Designing an antibody against a NIPSNAP family protein

Our target is a NIPSNAP family protein from Micrococcales: MTFELRTYRSTPGRIDSLLARFRDHTDAIFATHGMVSLGYWVSDSDADTLIYVLRHDGDPALNWAAFQADPAWQAAKATSIEGGEIVADIQSIMMSPTDFSRAM

Our starting Fv, numbered sequentially along each chain, with its residues marked VH or VL throughout: VH: EVKLVESGGGLVKPGGSLKLSCAASGFTFSYYSMSWVRQSPEKRLEWVAEVSSSGSLKYYPDTVTGRFTISRDNAKNILYLEMSSLRSEDTAMYYCTRRFEDYFFHFLFEYWGQGTLVTVSA VL: DILLTQSPASLSASVGETVTITCRASENIDFFLAWYQQKQGKSPQLLVYNTIVRYEGVPSRFSGSGSDTQFSLKINTLQPEDFGTYYCQHAHKRPATFGGGTKLEIK

Modelled complex:
């Protein structure tokens, strides 16, 4: 299993729209592509920053390609940006567990 | 069919200005981030501007910041690049590109126009 | 900025040969690497993304591999239409940067 740390910066004032897209669409679509969220957090020091961790069952490169091609995701994205962009930046860090991690 | 057609290139003196246009068709223009990528006479490729699908977010590398302005007209399906304070090193073929429709891969250049040539010389 | 170093800068090969082009990143870019093909007089075209994923319509003789800082594009059984210039590009963060290119010429 491979783990991925994702950091999103919302466009200013659009964090609630970003959270709503994850809550209502993105998280469920991830699960159909071997991408299981372990948690979602908003930064205490920057309210426009969303951080989450994914566990990838399978190859992350292939999982992301399949997720991107999913019509449900394409529709959810299109709807979410009708009022303007909601994400300004995305960063990704691929991670391996240590031998002292609790079961995830 | 996705189609991107650039125009507005030409010969300009150092310090001069040009405005490039890119007419887009064959897709819902307002759904996609758009970019400009240039290719020097030495064939080096460089990303030089990006605008979000709504037009509200704009990004530039340090090499052109303060001199280039990207914009878009979603009603007309046109992408623009306004270039000022042009230098000889800005001489290049300028390509209009549509970003790959992947929110996390917004740095991929899926479709490219044929380019418009900008030559900056004394 | 992330520097991408391609090698070789040019390569001569015959139709039917297998060639490998390499791309080295100055820092870890995980799997966020793409390859573009540019034929003489044409604009670049996306060939491979996410290191290994062929863009739609790209023949299976093209394959990408690598991770972190070391990446390769392999072209099996070269065809006449494969000659041109190949560029790697990272999609890890802004600014997106390109390698210097590898020109593939007919021997």
């Amino acid at each position: 299993m491979t783990f991925e740390l994702r950091t999103y910066r919302s466009t200013p004032g659009r964090i609630d729209s970003l959270l709503a897209r994850f809550r209502d669409h993105t998280d469920a679509i991830f699960a159909t592509h071997g991408m299981v969220s372990l948690g979602y957090w908003v930064s205490d020091s920057d309210a426009d920053t969303l951080i989450y961790v994914l566990r990838h069952d399978g190859d992350p490169a292939l999982n992301w390609a399949a997720f991107q091609a999913d019509p449900a995701w394409q529709a959810a994205k299109a709807t979410s940006i009708e009022g303007g962009e909601i994400v300004a930046d995305i960063q990704s860090i691929m991670m391996s567990p240590t031998d002292f991690s609790r079961a995830m | 069919e996705v189609k991107l057609v650039e125009s507005g290139g030409g010969l300009v003196k150092p310090g001069g200005s040009l405005k490039l246009s890119c007419a887009a068709s064959g897709f819902t223009f307002s759904y996609y981030s758009m970019s400009w990528v240039r290719q020097s006479p030495e064939k080096r490729l460089e990303w030089v501007a990006e605008v979000s699908s709504s037009g509200s977010l704009k990004y530039y590398p340090d090499t052109v910041t303060g001199r280039f302005t990207i914009s878009r007209d979603n009603a007309k399906n046109i992408l623009y690049l306004e270039m000022s304070s042009l230098r000889s090193e800005d001489t290049a073929m300028y390509y209009c590109t549509r970003r790959f429709e992947d929110y996390f891969f917004h740095f991929l250049f899926e479709y490219w126009g044929q380019g418009t040539l900008v030559t900056v010389s004394a | 900025d992330i520097l991408l170093t391609q090698s070789p800068a040019s390569l001569s090969a015959s139709v039917g040969e297998t060639v490998t082009i390499t791309c080295r990143a100055s820092e870890n870019i995980d799997f966020f690497l793409a390859w573009y093909q540019q034929k003489q007089g044409k604009s670049p075209q996306l060939l491979v993304y996410n290191t290994i994923v062929r863009y739609e319509g790209v023949p299976s003789r093209f394959s990408g591999s690598g991770s972190d800082t070391q990446f390769s594009l392999k072209i099996n059984t070269l065809q006449p239409e494969d000659f041109g210039t190949y560029y790697c590009q990272h999609a890890h963060k802004r600014p997106a940067t390109f390698g210097g290119g590898t020109k593939l010429e007919i021997k």

Every structure and binding outcome here is a computed prediction, not a measurement.

Mutant 1. Introducing VH D102R into the starting design, our first reference, decreases its predicted affinity. The aspartate in CDR-H3 rests against Q68 on a target helix. With the longer, oppositely charged arginine, the complex cannot be modelled reliably, so contacts offer no explanation. We keep the aspartate.

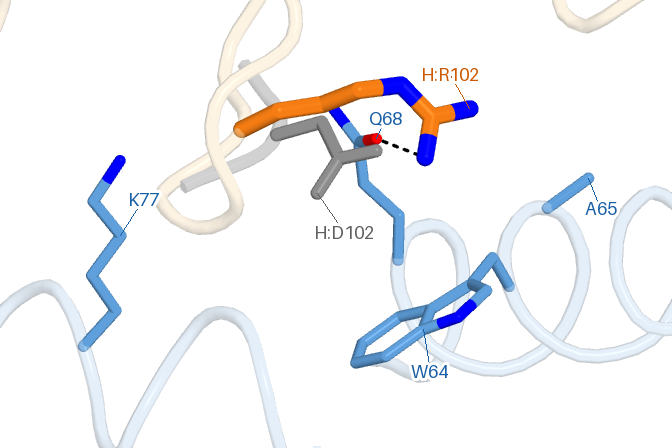
VH D102R near target W64, Q68 and K77, with the old side chain gray, the new one orange and target residues blue. In every panel, a dashed line is a polar contact in that particular model; the text goes by what most predictions agree on, which may be fewer bonds.

Mutant 2. Consider VH S53L, in CDR-H2. Predicted affinity is raised substantially. Serine hydrogen-bonds to target E85 through both side chain and backbone. Leucine keeps the backbone bond and packs against I81 and E85, while VH Y31 also reaches I81. Covering that hydrophobic helix residue probably outweighs the lost hydroxyl. This becomes the reference.

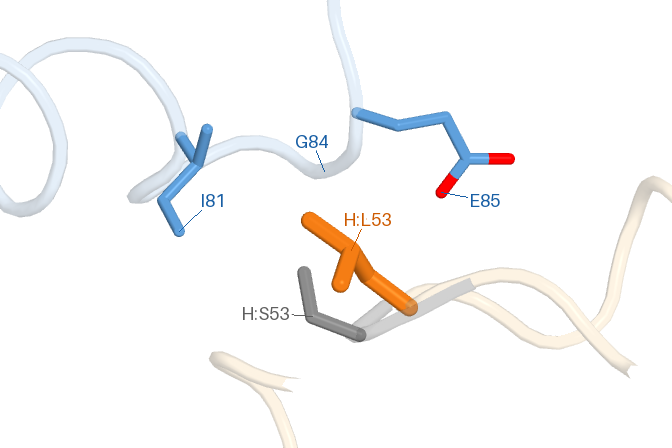
VH S53L beside target I81, G84 and E85.

Mutant 3. The binder is changed by VH Y31H, S52G, E101D and Y103N. What follows for predicted binding is little net effect. VH H31 still meets target I81, VH D101 preserves the salt bridge to K77 and adds a hydrogen bond to Q74, and VH N103 retains the backbone bond to R6. VH G52 gives up a bond to E85, and some aromatic packing disappears. Gains and losses may cancel, and the reference stands.

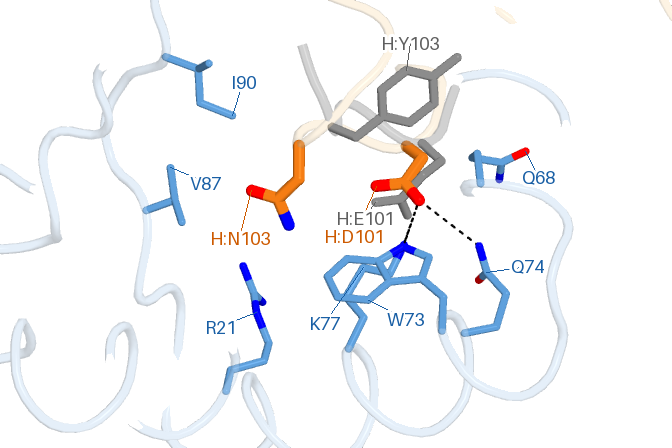
VH Y103N and E101D among target R21, Q68, W73, Q74 and K77.

Mutant 4. Modelled binding after VH Y31Q, S52A, S54R and F100L is much worse than that of the reference. Both serine hydroxyls that bonded to target E85 are gone, as is the backbone bond from VH L53. VH L100 also loses the phenylalanine's contact with Q68. The arginine finds the backbone of target G83, apparently poor compensation. We keep none of these.

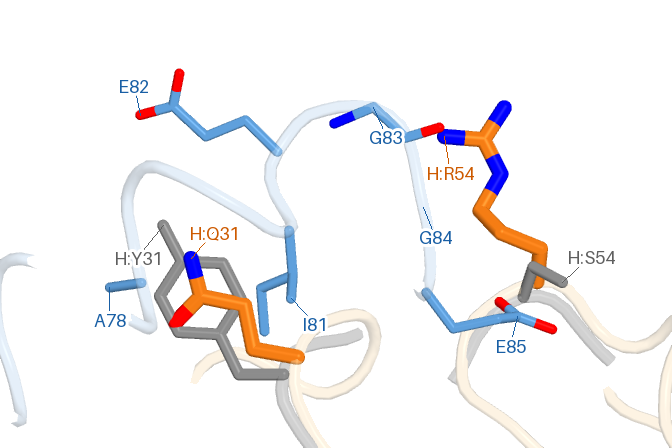
VH S54R and Y31Q near target I81, G83, G84 and E85.

Mutant 5. After VH S52R and E101W with VL I52Y and R94Y, the binder shows a large predicted loss in affinity. The tryptophan packs along the target helix but forfeits the salt bridge to K77. VH R52 turns to the backbone of target V87 and A88, and the side-chain bonds from VH 52, 54 and 56 to E85 all vanish. Disrupting that cluster plausibly contributes, and we discard the set.

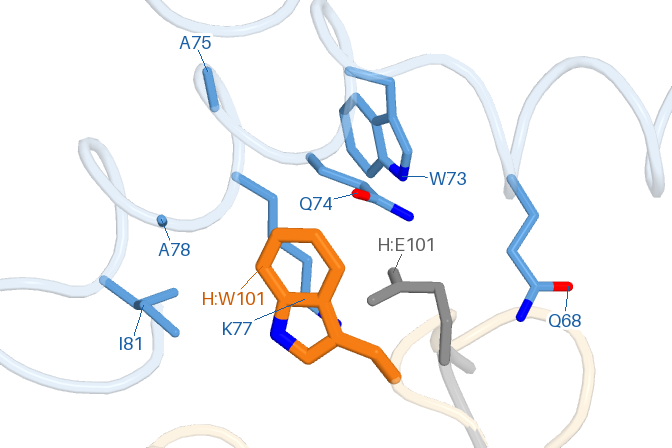
VH E101W against target Q74, K77 and A78.

Mutant 6. Combining VH L57H and E101L with VL F31L and F32I sharply weakens predicted binding. In the reference, VH L57 touches target A88, VH E101 pairs with K77, and the two CDR-L1 phenylalanines cover P60, A61, S92 and M94. The mutant has no dependable bound structure, so we cannot say which loss matters. The reference is unchanged.

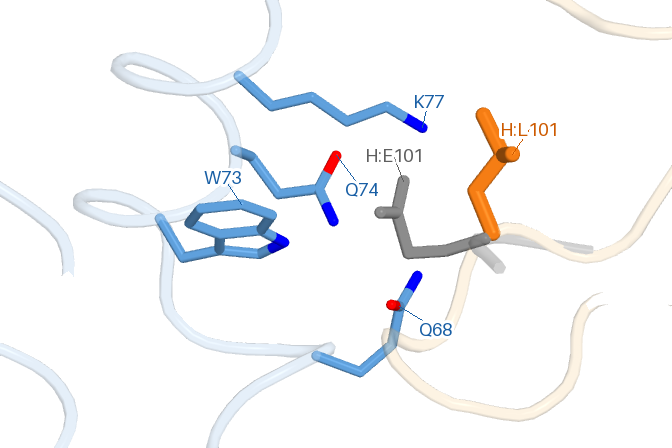
VH E101L, laid onto the earlier design's pose, near target Q68, Q74 and K77.

Mutant 7. Introducing VH S52D, L53T and F104D greatly decreases predicted affinity. Threonine loses leucine's packing on target I81, and VH D104 no longer covers W64. VH D52 brings a negative charge near target E85, and the serine hydrogen bonds to that glutamate disappear. An acid seems a poor neighbour there, though it is not tested alone. We leave these behind.

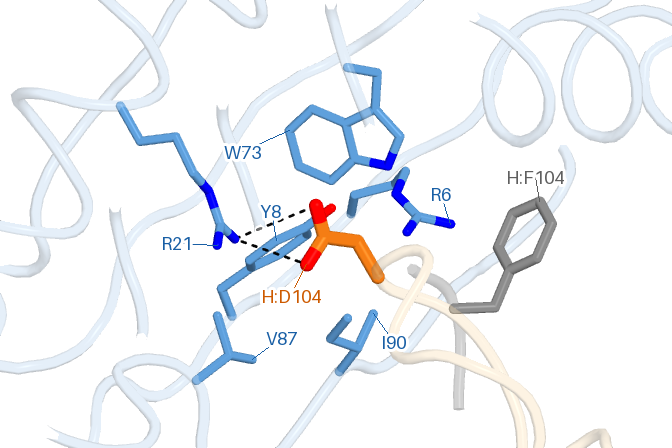
VH F104D, with the old binder laid onto the new pose, near target R6, Y8 and I90.

Mutant 8. Consider VH Y31L and E101N with VL I52R. Predicted affinity is neither appreciably raised nor lowered. VH L31 maintains contact with target I81, while VH N101 swaps the K77 salt bridge for a hydrogen bond to Q68. In CDR-L2, arginine trades packing on target A61 and L62 for a salt bridge to D59. One ion pair may offset the other, and the reference holds.

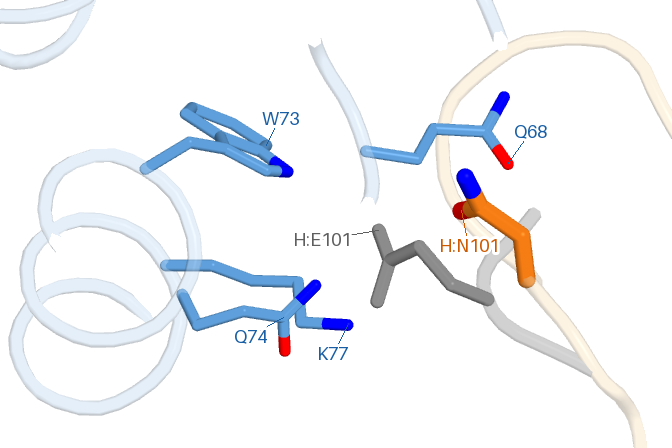
VH E101N beside target Q68, Q74 and K77.

Mutant 9. The binder is changed by VH L53Y, S54R and D102V. What follows is severe impairment of predicted binding. Tyrosine and arginine make new hydrogen bonds to the target backbone around the E85 loop, and valine only grazes Q68. But the VH S54 hydroxyl is gone, and VH Y31 leaves target I81. Extra hydrogen bonds apparently need not mean a better fit. We keep the reference.

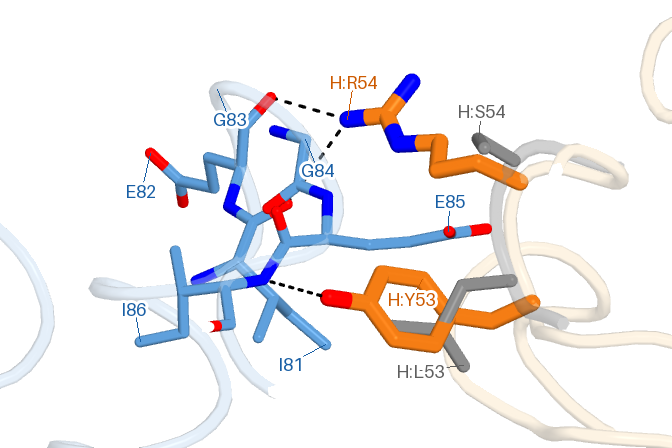
VH L53Y and S54R along target I81 to I86.

Mutant 10. Modelled binding after VH Y103L with VL D30E, F31L and V53T is far worse than that of the reference. The original tyrosine packs against target W64 and Q68, while the VL residues meet P60, A61, A65 and M94. No trustworthy pose emerges for the mutant, leaving the cause open. Nothing carries forward.

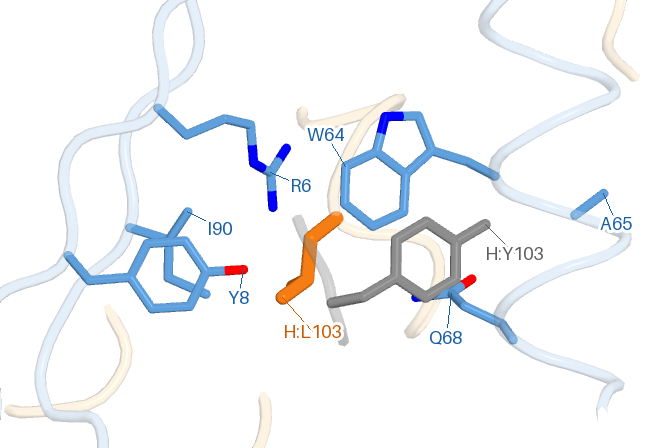
VH Y103L near target R6, W64 and Q68.

Mutant 11. After VL I52D, the binder shows a large loss in predicted affinity. Here we have a single substitution to blame. Isoleucine packs on target A61 and L62, whereas aspartate gives that up and sits close to D59. Repulsion between the two acids, together with the lost packing, is the likely reason. Isoleucine stays.

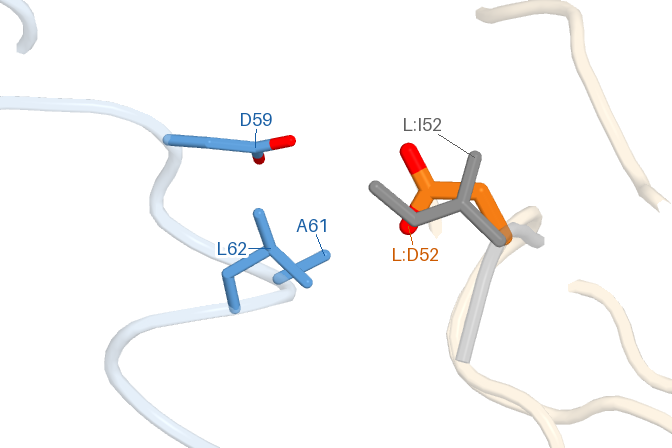
VL I52D beside target D59, A61 and L62.

Mutant 12. VH F104G has essentially no effect on predicted binding. That may surprise you, since it removes a whole aromatic ring from target W64. In the model, neighbouring VH F105 takes over that contact, which may explain the tolerance. We retain the reference.

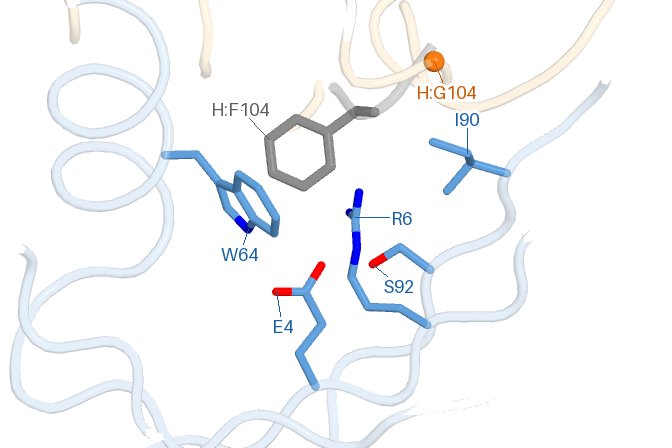
VH F104G near target R6, W64 and I90.

Mutant 13. Introducing VH F100M, E101D and F104G leaves predicted affinity about the same. Methionine only brushes target Q68, and glycine gives up W64. The shorter acid at VH 101 still pairs with target K77, and its backbone bonds to Q68. This part of CDR-H3 seems accommodating, but the reference remains.

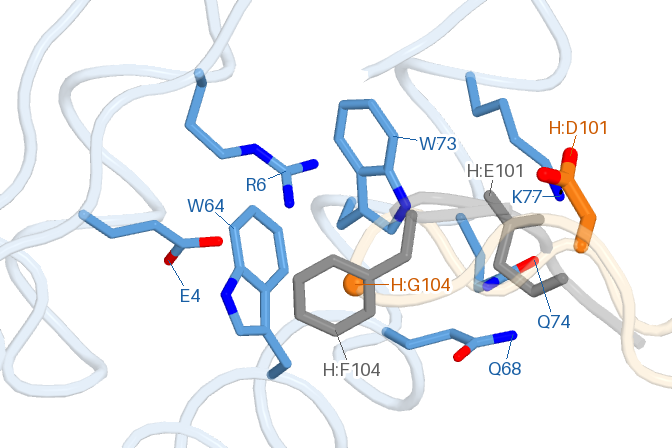
VH E101D and F104G near target R6, W64, Q68 and K77.

Mutant 14. Consider VH Y103E and F105M with VL I52K. Predicted affinity is raised. Where tyrosine lay against target W64 and Q68, glutamate forms a salt bridge with R21, hydrogen-bonds to Y8 and packs on W73. VL K52 pairs with target D59 while still touching L62. VH 105 makes no lasting contact before or after. The two new charge pairs probably help, though we cannot divide the credit. All three substitutions enter the reference.

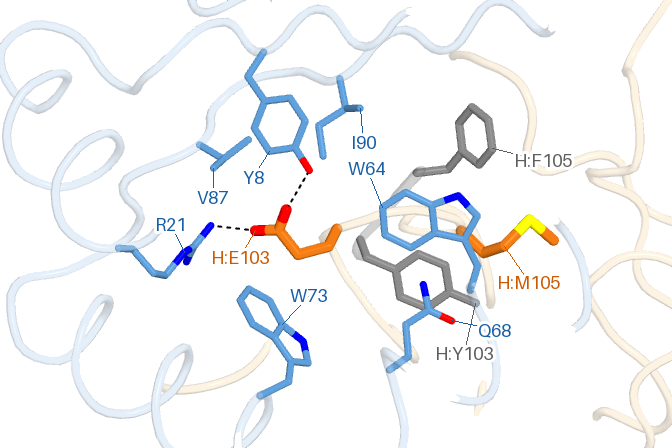
VH Y103E and F105M near target Y8, R21, W64 and W73.

Mutant 15. The binder is changed by VH S54N with VL F32T and V53F. What follows is heavy impairment of predicted binding. Asparagine keeps only the backbone bond to target E85, and threonine abandons S92. VL F53 spreads from target A65 onto A61 and L62, yet VL F31 loses W64 and VH Y31 loses I81. These scattered losses may outweigh the added packing, and we drop the set.

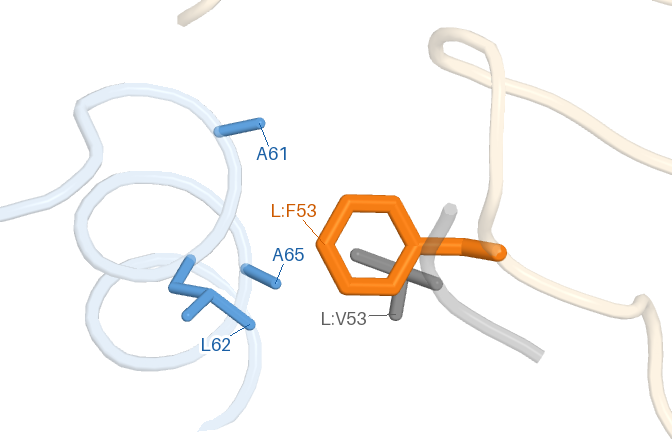
VL V53F against target A61, L62 and A65.

Mutant 16. Modelled binding after VH Y59W, E103D and F104G with VL D30Y is better than that of the reference. VH D103 keeps the links to target R21, Y8 and W73, adding a backbone bond to R6 and packing on Y8 and I90. The adjacent glycine sheds most contact with R6 and W64, perhaps making room. VH W59 packs on target A88 in place of a hydrogen bond, and VL Y30 extends from M94 onto I93. No single substitution can claim the gain, and we adopt all four.

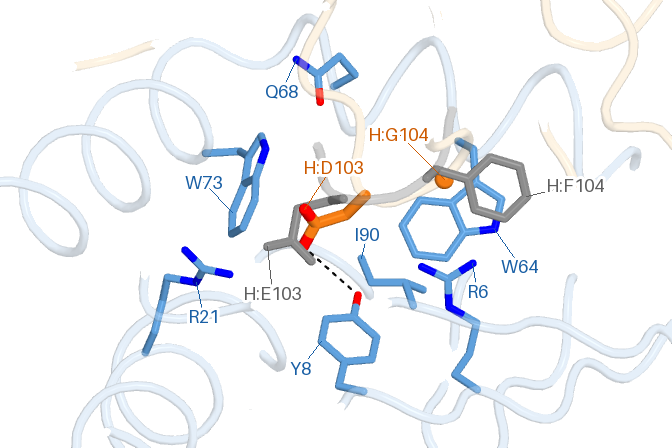
VH E103D and F104G among target R6, Y8, R21, W73 and I90.

That mutant is our best overall, predicted to bind far better than the start. It carries VH S53L, Y59W, Y103D, F104G and F105M, with VL D30Y and I52K: VH: EVKLVESGGGLVKPGGSLKLSCAASGFTFSYYSMSWVRQSPEKRLEWVAEVSLSGSLKWYPDTVTGRFTISRDNAKNILYLEMSSLRSEDTAMYYCTRRFEDDGMHFLFEYWGQGTLVTVSA VL: DILLTQSPASLSASVGETVTITCRASENIYFFLAWYQQKQGKSPQLLVYNTKVRYEGVPSRFSGSGSDTQFSLKINTLQPEDFGTYYCQHAHKRPATFGGGTKLEIK

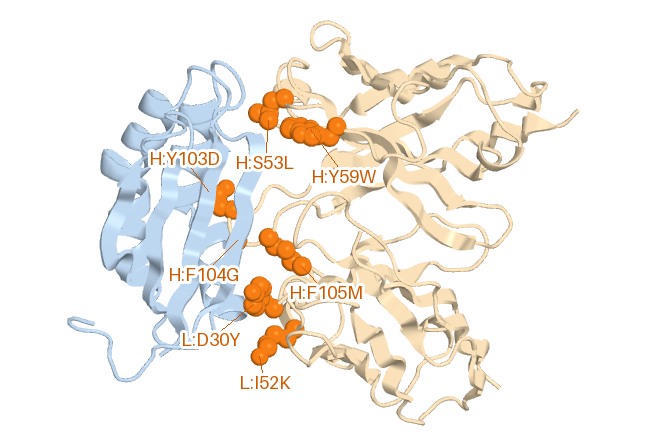
The final complex, with the target pale blue, the binder pale orange and side chains that differ from the start as orange spheres.

So what does this target want? The predictions favor serines at VH 52, 54 and 56 around target E85, with leucine at VH 53 covering I81. They favor a short acid at VH 103 facing target R21 and Y8, and lysine at VL 52 facing D59, although both arrived alongside other substitutions. The best model also places aromatics at VL 30 to 32 over target P60, A61 and the strand from S92 to M94, and tryptophan at VH 59 against A88. VH 104 can do without a side chain.

The predictions argue most directly against an acid at VL 52 and arginine at VH 102. With less certainty, since these were tried only in combinations, they also disfavor charged residues at VH 52, replacing VH S54, and shrinking the aromatics at VL 31 and 32.